Substitutions in a nanobody modelled against TonB

An isoleucine on a strand of the energy transducer TonB, from Flavobacteriaceae, lay at the centre of the binding site, touched by all three CDR loops of the starting nanobody. All structures and binding outcomes described here were predicted from models of the complex, and none was measured.

Target (possibly one domain of the protein): MSEKITAYVNKNFNKDLGSELGLSGINRINILFQINTKGDIVNIQARAPHPKLEEEAKAIIKSLPKMQPGTQRGKPVNVNYALPIIFQVQN

Starting nanobody: QVQLQESGGGLVQAGGSLRLSCAASGSISSFNYLGWYRQAPGKEREFVAAIINFDDIQYADSVKGRFTISRDNAKNTVYLQMNSLKPEDTAVYYCAVITQEDPDREYWGQGTQVTVSS

This is the structural model for those sequences.
């Protein structure tokens, strides 16, 4: 499940943003969010080297298609998600 | 803690091939960065190749078409196949990984020397 969300973020992330912001090398965006019992994505937080990267990451997570809620023994549950995203700024 | 050990370096004539290995002490299937860097004497360390976020493979322009990064999750090993080697590829090659559990920390090996003679 987390690999599918990681792939979605990779596909939609603006790959030029890091270099435009003057970053170099290996960079991280640490994303936290919850999928609640209704399948909504809530409590999105992102930590990155620049606020524009944090805003981009949060926007991508908000754009995810509606998720099915996690279940435990057939009942929906909240699922907290930590998504570390790595990007390489080449020069 | 992740420990990394590179191997497969050596002396090779220009045009030759080498395969570098990086054996990890942990399961690499959960690592979201698996990469190779190199450093020649008196120069800054430079990016060579990486598998990023599990499926995004990137190469430095200077090695595209000659080098191939791959992994074997069952052996917890990352490879760098180096073909058509040139004297300018001479360097110490380092592997680097980032784990999902500690995404702010880079783990580095001690390096393996690659020397390409003309």
């Amino acid at each position: 499940m987390s690999e599918k969300i990681t792939a979605y973020v990779n596909k939609n992330f603006n790959k030029d943003l890091g270099s435009e912001l003057g970053l170099s090398g290996i960079n991280r965006i640490n994303i936290l969010f919850q999928i609640n019992t209704k399948g909504d994505i809530v409590n999105i937080q992102a930590r990155a080297p620049h606020p524009k990267l944090e805003e981009e990451a949060k926007a991508i997570i908000k754009s995810l298609p509606k998720m099915q809620p996690g279940t435990q023994r057939g009942k929906p549950v909240n699922v907290n998600y930590a998504l570390p995203i790595i990007f390489q700024v080449q020069n | 803690q992740v420990q990394l050990q590179e191997s497969g370096g050596g002396l090779v004539q220009a045009g030759g091939s080498l395969r570098l290995s990086c054996a990890a002490s942990g399961s690499i299937s959960s690592f979201n960065y698996l990469g190779w860097y190199r450093q020649a004497p008196g120069k800054e360390r430079e990016f060579v190749a990486a598998i990023i976020n599990f499926d995004d493979i990137q190469y430095a322009d200077s090695v595209k078409g000659r080098f191939t990064i791959s992994r074997d999750n069952a052996k917890n090993t990352v490879y760098l196949q180096m073909n058509s080697l040139k004297p300018e590829d001479t360097a110490v090659y380092y592997c680097a990984v980032i784990t999902q559990e500690d995404p702010d920390r880079e783990y580095w090996g001690q390096g393996t020397q690659v020397t390409v003679s003309s």

Numbering runs sequentially along each chain and follows no antibody scheme. The central isoleucine was target I86, whose strand also carried P84 and Q88. Target I26, R28 and N30 lay on another strand, T6, N10 and K15 in helices, and Q90 in a loop. Every substitution was made in the binder, on the best design so far.

(1) Q100A was evaluated, and the predicted verdict was neutral. In CDR3, glutamine had rested against target P84, whereas alanine kept no stable contact. That contact seemed to contribute little, and the starting design was retained.

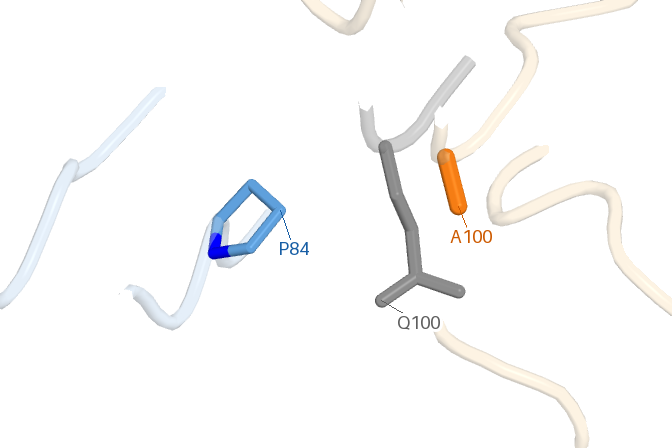
Q100A near target P84, with the old side chain gray, the new one orange and target residues blue. In every panel, a dashed line is a polar contact in that particular model; the text follows the consensus of the predictions, so the two can differ.

(2) With N32S and N53L, the modelled complex weakened greatly, and the pair was dropped. N32 in CDR1 had hydrogen-bonded to the backbone of target P84 and touched I86. N53 in CDR2 had lain against target T6, N10 and I86, hydrogen-bonding to N10 and the I86 backbone. Leucine's side chain cannot form such bonds and serine is shorter than asparagine, but the variant could not be placed reliably, so either explanation remained an inference.

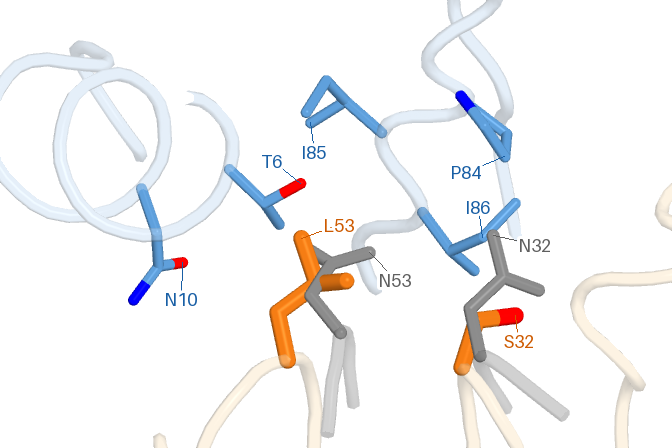
N53L and N32S with target T6, N10, P84 and I86.

(3) Swapped into the best design so far, Y33A, D56M and D104L severely impaired predicted binding and were discarded. Y33 in CDR1 had covered target I26 and I86 and hydrogen-bonded to Q88. D56 in CDR2 and D104 in CDR3 had formed salt bridges with target K15 and R47, respectively. No dependable pose emerged, plausibly because a ring and two complementary charges were removed together.

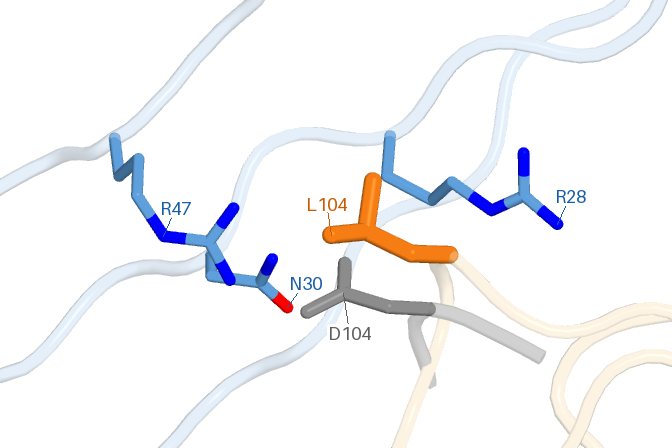
D104L overlaid on the earlier design's pose, with target R28, N30 and R47.

(4) The F54V, Y59V and R105W variant was predicted to bind less strongly than the best design so far and was set aside. F54 in CDR2 had leaned on target T6, while Y59 in CDR2 and R105 in CDR3 had only grazed target Q90 and R28. Valine may have been too short to replace the ring at the helix, although the new contacts were uncertain.

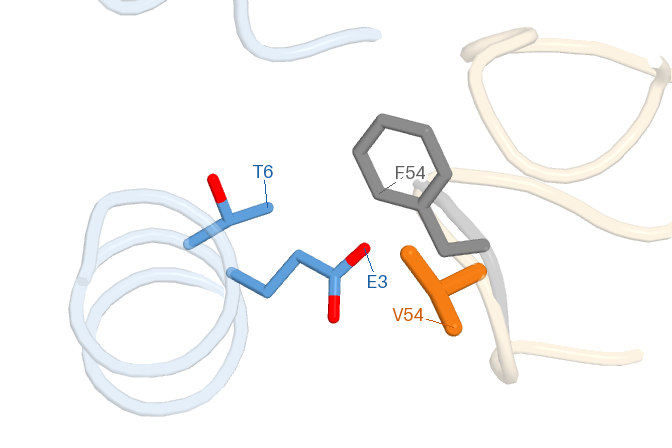
F54V with target E3 and T6.

(5) Adding N32R, I98Y and Q100D was expected to make binding much weaker, so none was kept. Binder N32, I98 in CDR3 and Q100 had together covered target P84 and I86. Two charges and a bulkier ring may have suited this nonpolar patch poorly, but the model settled on no clear arrangement.

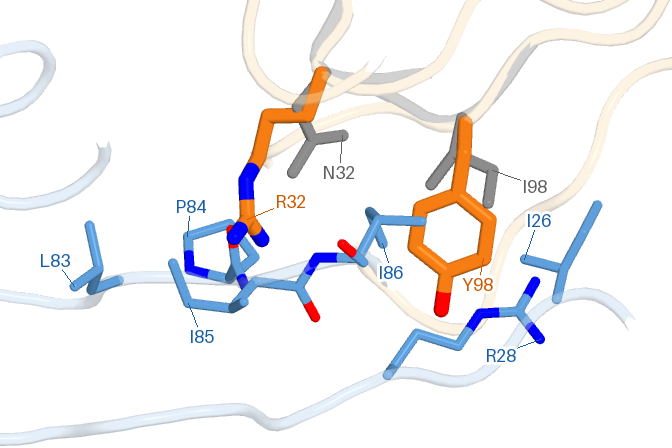
I98Y and N32R overlaid on the earlier design's pose, with target I26, R28, P84 and I86.

(6) In the calculations, I52S, D56Q and E106Q appeared to compromise binding severely and were rejected. I52 in CDR2 had sat against target I86, while D56 and CDR3 residue E106 had paired with target K15 and R28. Serine offers little hydrophobic surface and glutamine has no charge. Any of these losses might explain the result, and the variant's position remained unresolved.

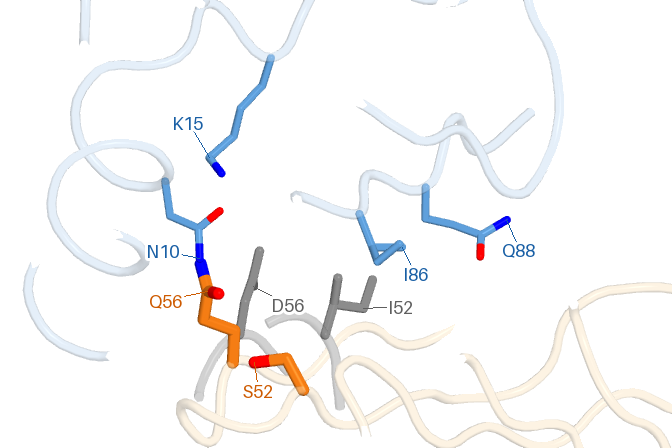
D56Q and I52S overlaid on the earlier design's pose, with target N10, K15, I86 and Q88.

(7) For Y33P with Y59W, the computed verdict was a large loss, and neither was adopted. Proline could reproduce neither the broad contact of Y33 with target I26 and I86 nor its bond to Q88, and might have distorted CDR1. Y59 had only brushed target Q90, but without a trustworthy pose, harm from the larger tryptophan could not be excluded.

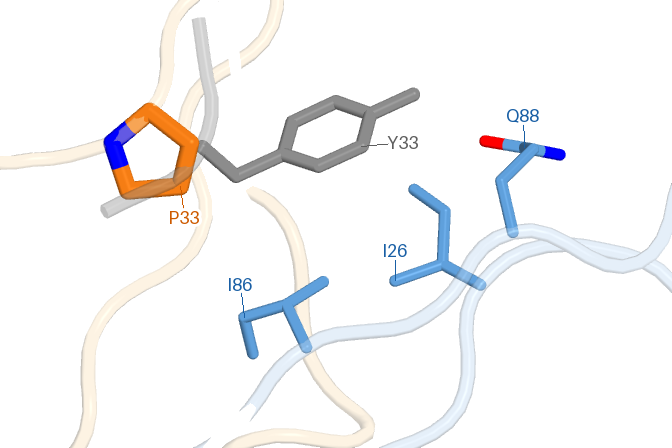
Y33P overlaid on the earlier design's pose, with target I26, I86 and Q88.

(8) Owing to D55T and P103R, the predicted complex weakened, and both were abandoned. D55 in CDR2 had made marginal contact with target N10. P103 in CDR3 had touched target P84 and hydrogen-bonded through its backbone to R28. An arginine so close to target R28 may have been repelled, though the variant's contacts could not be established.

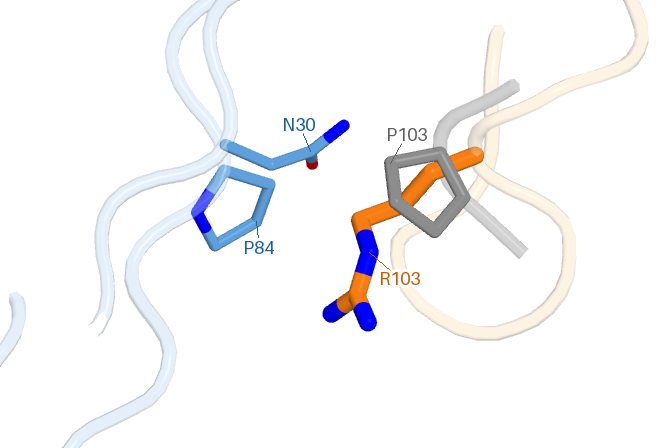
P103R with target N30 and P84.

(9) Introduced alone, Y59F left predicted binding essentially unaltered and was not carried forward. Tyrosine had scarcely reached target Q90, and phenylalanine formed a backbone hydrogen bond to it. Such a bond needs no particular side chain, and the tyrosine hydroxyl appeared dispensable.

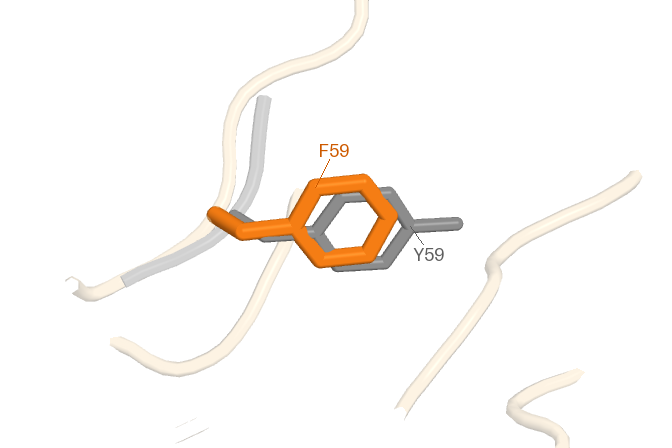
Y59F, with no target residue near enough to be drawn.

(10) The variant carrying Y33W, Q100F and R105E was computed to bind far less strongly, and the starting design stood. Tryptophan is larger than tyrosine and lacks its hydroxyl, so it may have fitted badly among target I26, I86 and Q88. The changes near target P84 and R28 could also have contributed, and no reliable pose was available to clarify this.

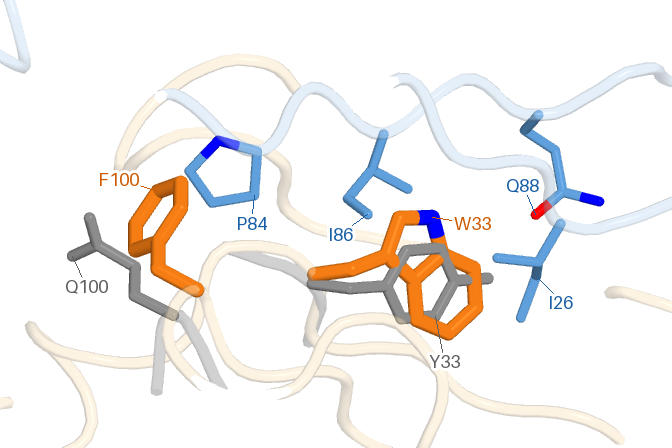
Y33W and Q100F overlaid on the earlier design's pose, with target I26, P84, I86 and Q88.

(11) Adding N32I, F54Y and R105Y was expected to tighten binding, and this variant became the best design so far. I32 gave up the asparagine's backbone bond and packed against both target P84 and I86, a reasonable match for their nonpolar side chains. Y54 kept the contact with target T6 and reached E3, while Y105, like the arginine, only skimmed target R28. Binder D56 also gained a hydrogen bond to target N10. The benefit could not be assigned to any one substitution.

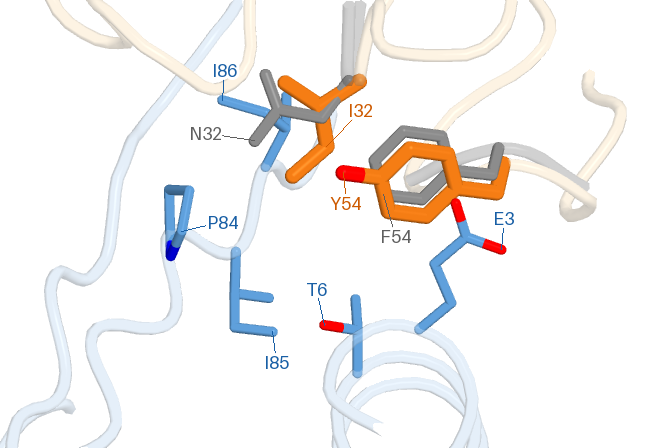
N32I and F54Y with target E3, T6, P84 and I86.

(12) According to the model, Y33Q, N53L and Y54R sharply compromised binding, and they were not retained. They removed the ring over target I26 and I86, the amide bonded to N10 and I86, and the ring against E3 and T6. The complex could not be modelled with confidence. Both variants containing N53L had fared badly, but each carried other changes.

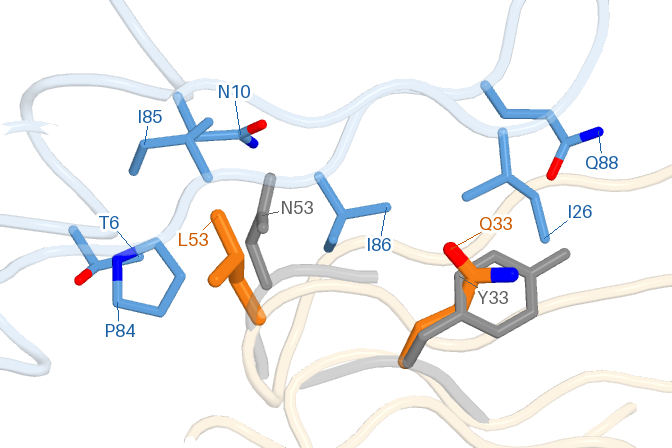
N53L and Y33Q overlaid on the earlier design's pose, with target T6, N10, I26, I86 and Q88.

(13) Y33F and Y54L were evaluated together, and the predicted verdict was a large loss, so both tyrosines stayed. Phenylalanine preserved the ring at position 33 but lacked the hydroxyl that presumably bonded to target Q88. Leucine removed the aromatic face next to target E3 and T6. Either could have mattered, and the binding geometry was left uncertain.

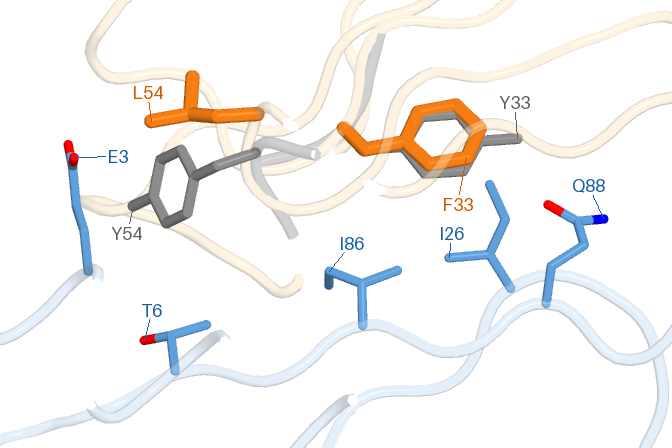
Y33F and Y54L overlaid on the earlier design's pose, with target E3, T6, I26, I86 and Q88.

(14) Owing to P103F alone, the modelled complex strengthened greatly, and the substitution was carried forward. Proline had packed only against target P84. Phenylalanine kept the backbone bond to target R28 and spread across R28, N30, P84 and I86, spanning two strands. A broad, uncharged ring probably covered surface that proline left exposed, without the charge of the arginine tried earlier. Binder Y54 lost its contact with target E3, evidently at a tolerable cost.

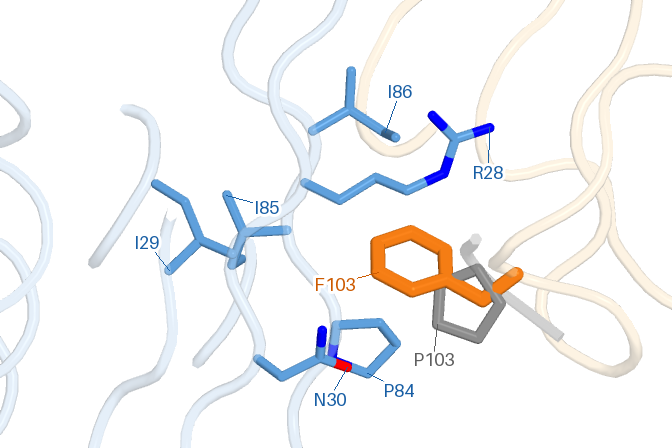
P103F with target R28, N30, P84 and I86.

(15) Swapped into this newer design, Q100A again made no appreciable difference to predicted binding and was not kept. Both glutamine and alanine merely grazed target P84. Binder F103 gained a contact with target I85, without evident benefit.

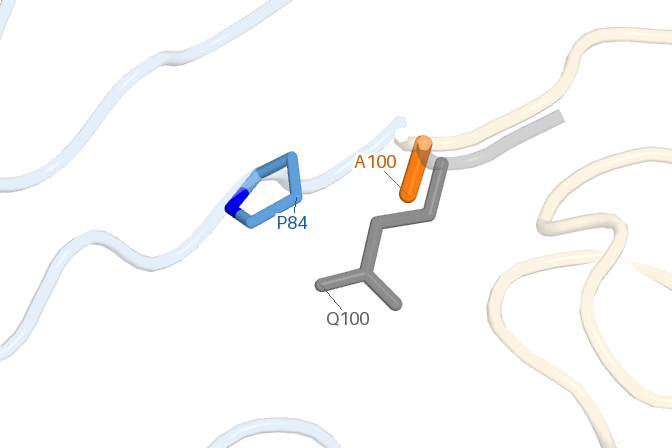
Q100A with target P84.

(16) The T99D and Q100A variant was predicted to bind more strongly than the best design so far and replaced it. Neither threonine nor aspartate at CDR3 position 99 held a lasting target contact, and position 100 stayed at the margin of target P84. Because Q100A alone had been neutral, the gain pointed to T99D, by itself or together with the alanine. The contacts did not explain it, although altered loop shape or overall charge was conceivable.

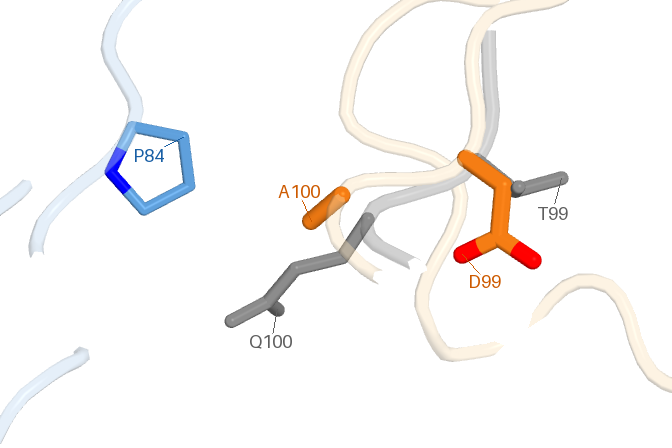
Q100A and T99D with target P84.

Variant 16 was the best overall, combining N32I, F54Y, T99D, Q100A, P103F and R105Y. Its interface was modelled with confidence, and its predicted binding was far better than that of the starting design.

Final nanobody: QVQLQESGGGLVQAGGSLRLSCAASGSISSFIYLGWYRQAPGKEREFVAAIINYDDIQYADSVKGRFTISRDNAKNTVYLQMNSLKPEDTAVYYCAVIDAEDFDYEYWGQGTQVTVSS

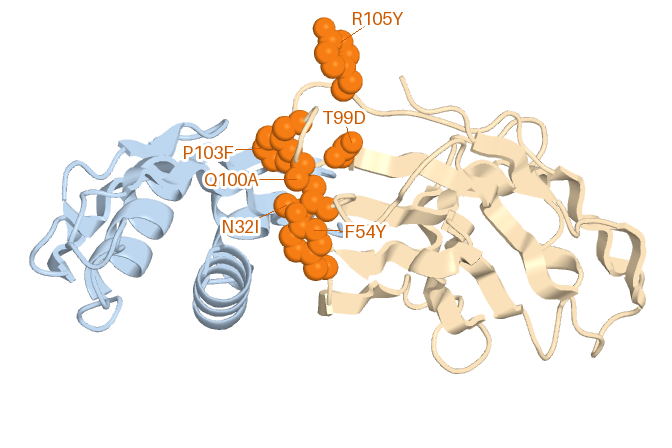
The final complex, with the target pale blue, the binder pale orange and side chains that differ from the start as orange spheres.

The predictions favored hydrophobic coverage of target I26, P84 and I86, bordered by hydrogen bonds. The clearest preference was for phenylalanine at binder position 103, lying across target R28, N30, P84 and I86. Binder I32, I52 and I98 supplied the surrounding aliphatic packing, and Y33 combined a ring over target I26 and I86 with a bond to Q88. On the helical side, the favored arrangement placed an aromatic residue at binder position 54 against target T6, asparagine at 53 bonded to target N10 and the I86 backbone, and aspartate at 56 facing target N10 and K15. Binder F47, Q58 and the Y59 backbone engaged target Q88 and Q90. The starting salt bridges from binder D104 and E106 were not among the final contacts, and position 100 tolerated alanine.

The predictions disfavored variants that replaced binder Y33, N53 or D56, put a small polar residue at 52, removed the ring at 54, or placed arginine at 32 or 103. Each of these changes was tested only alongside others, so they remain cautions rather than established individual effects.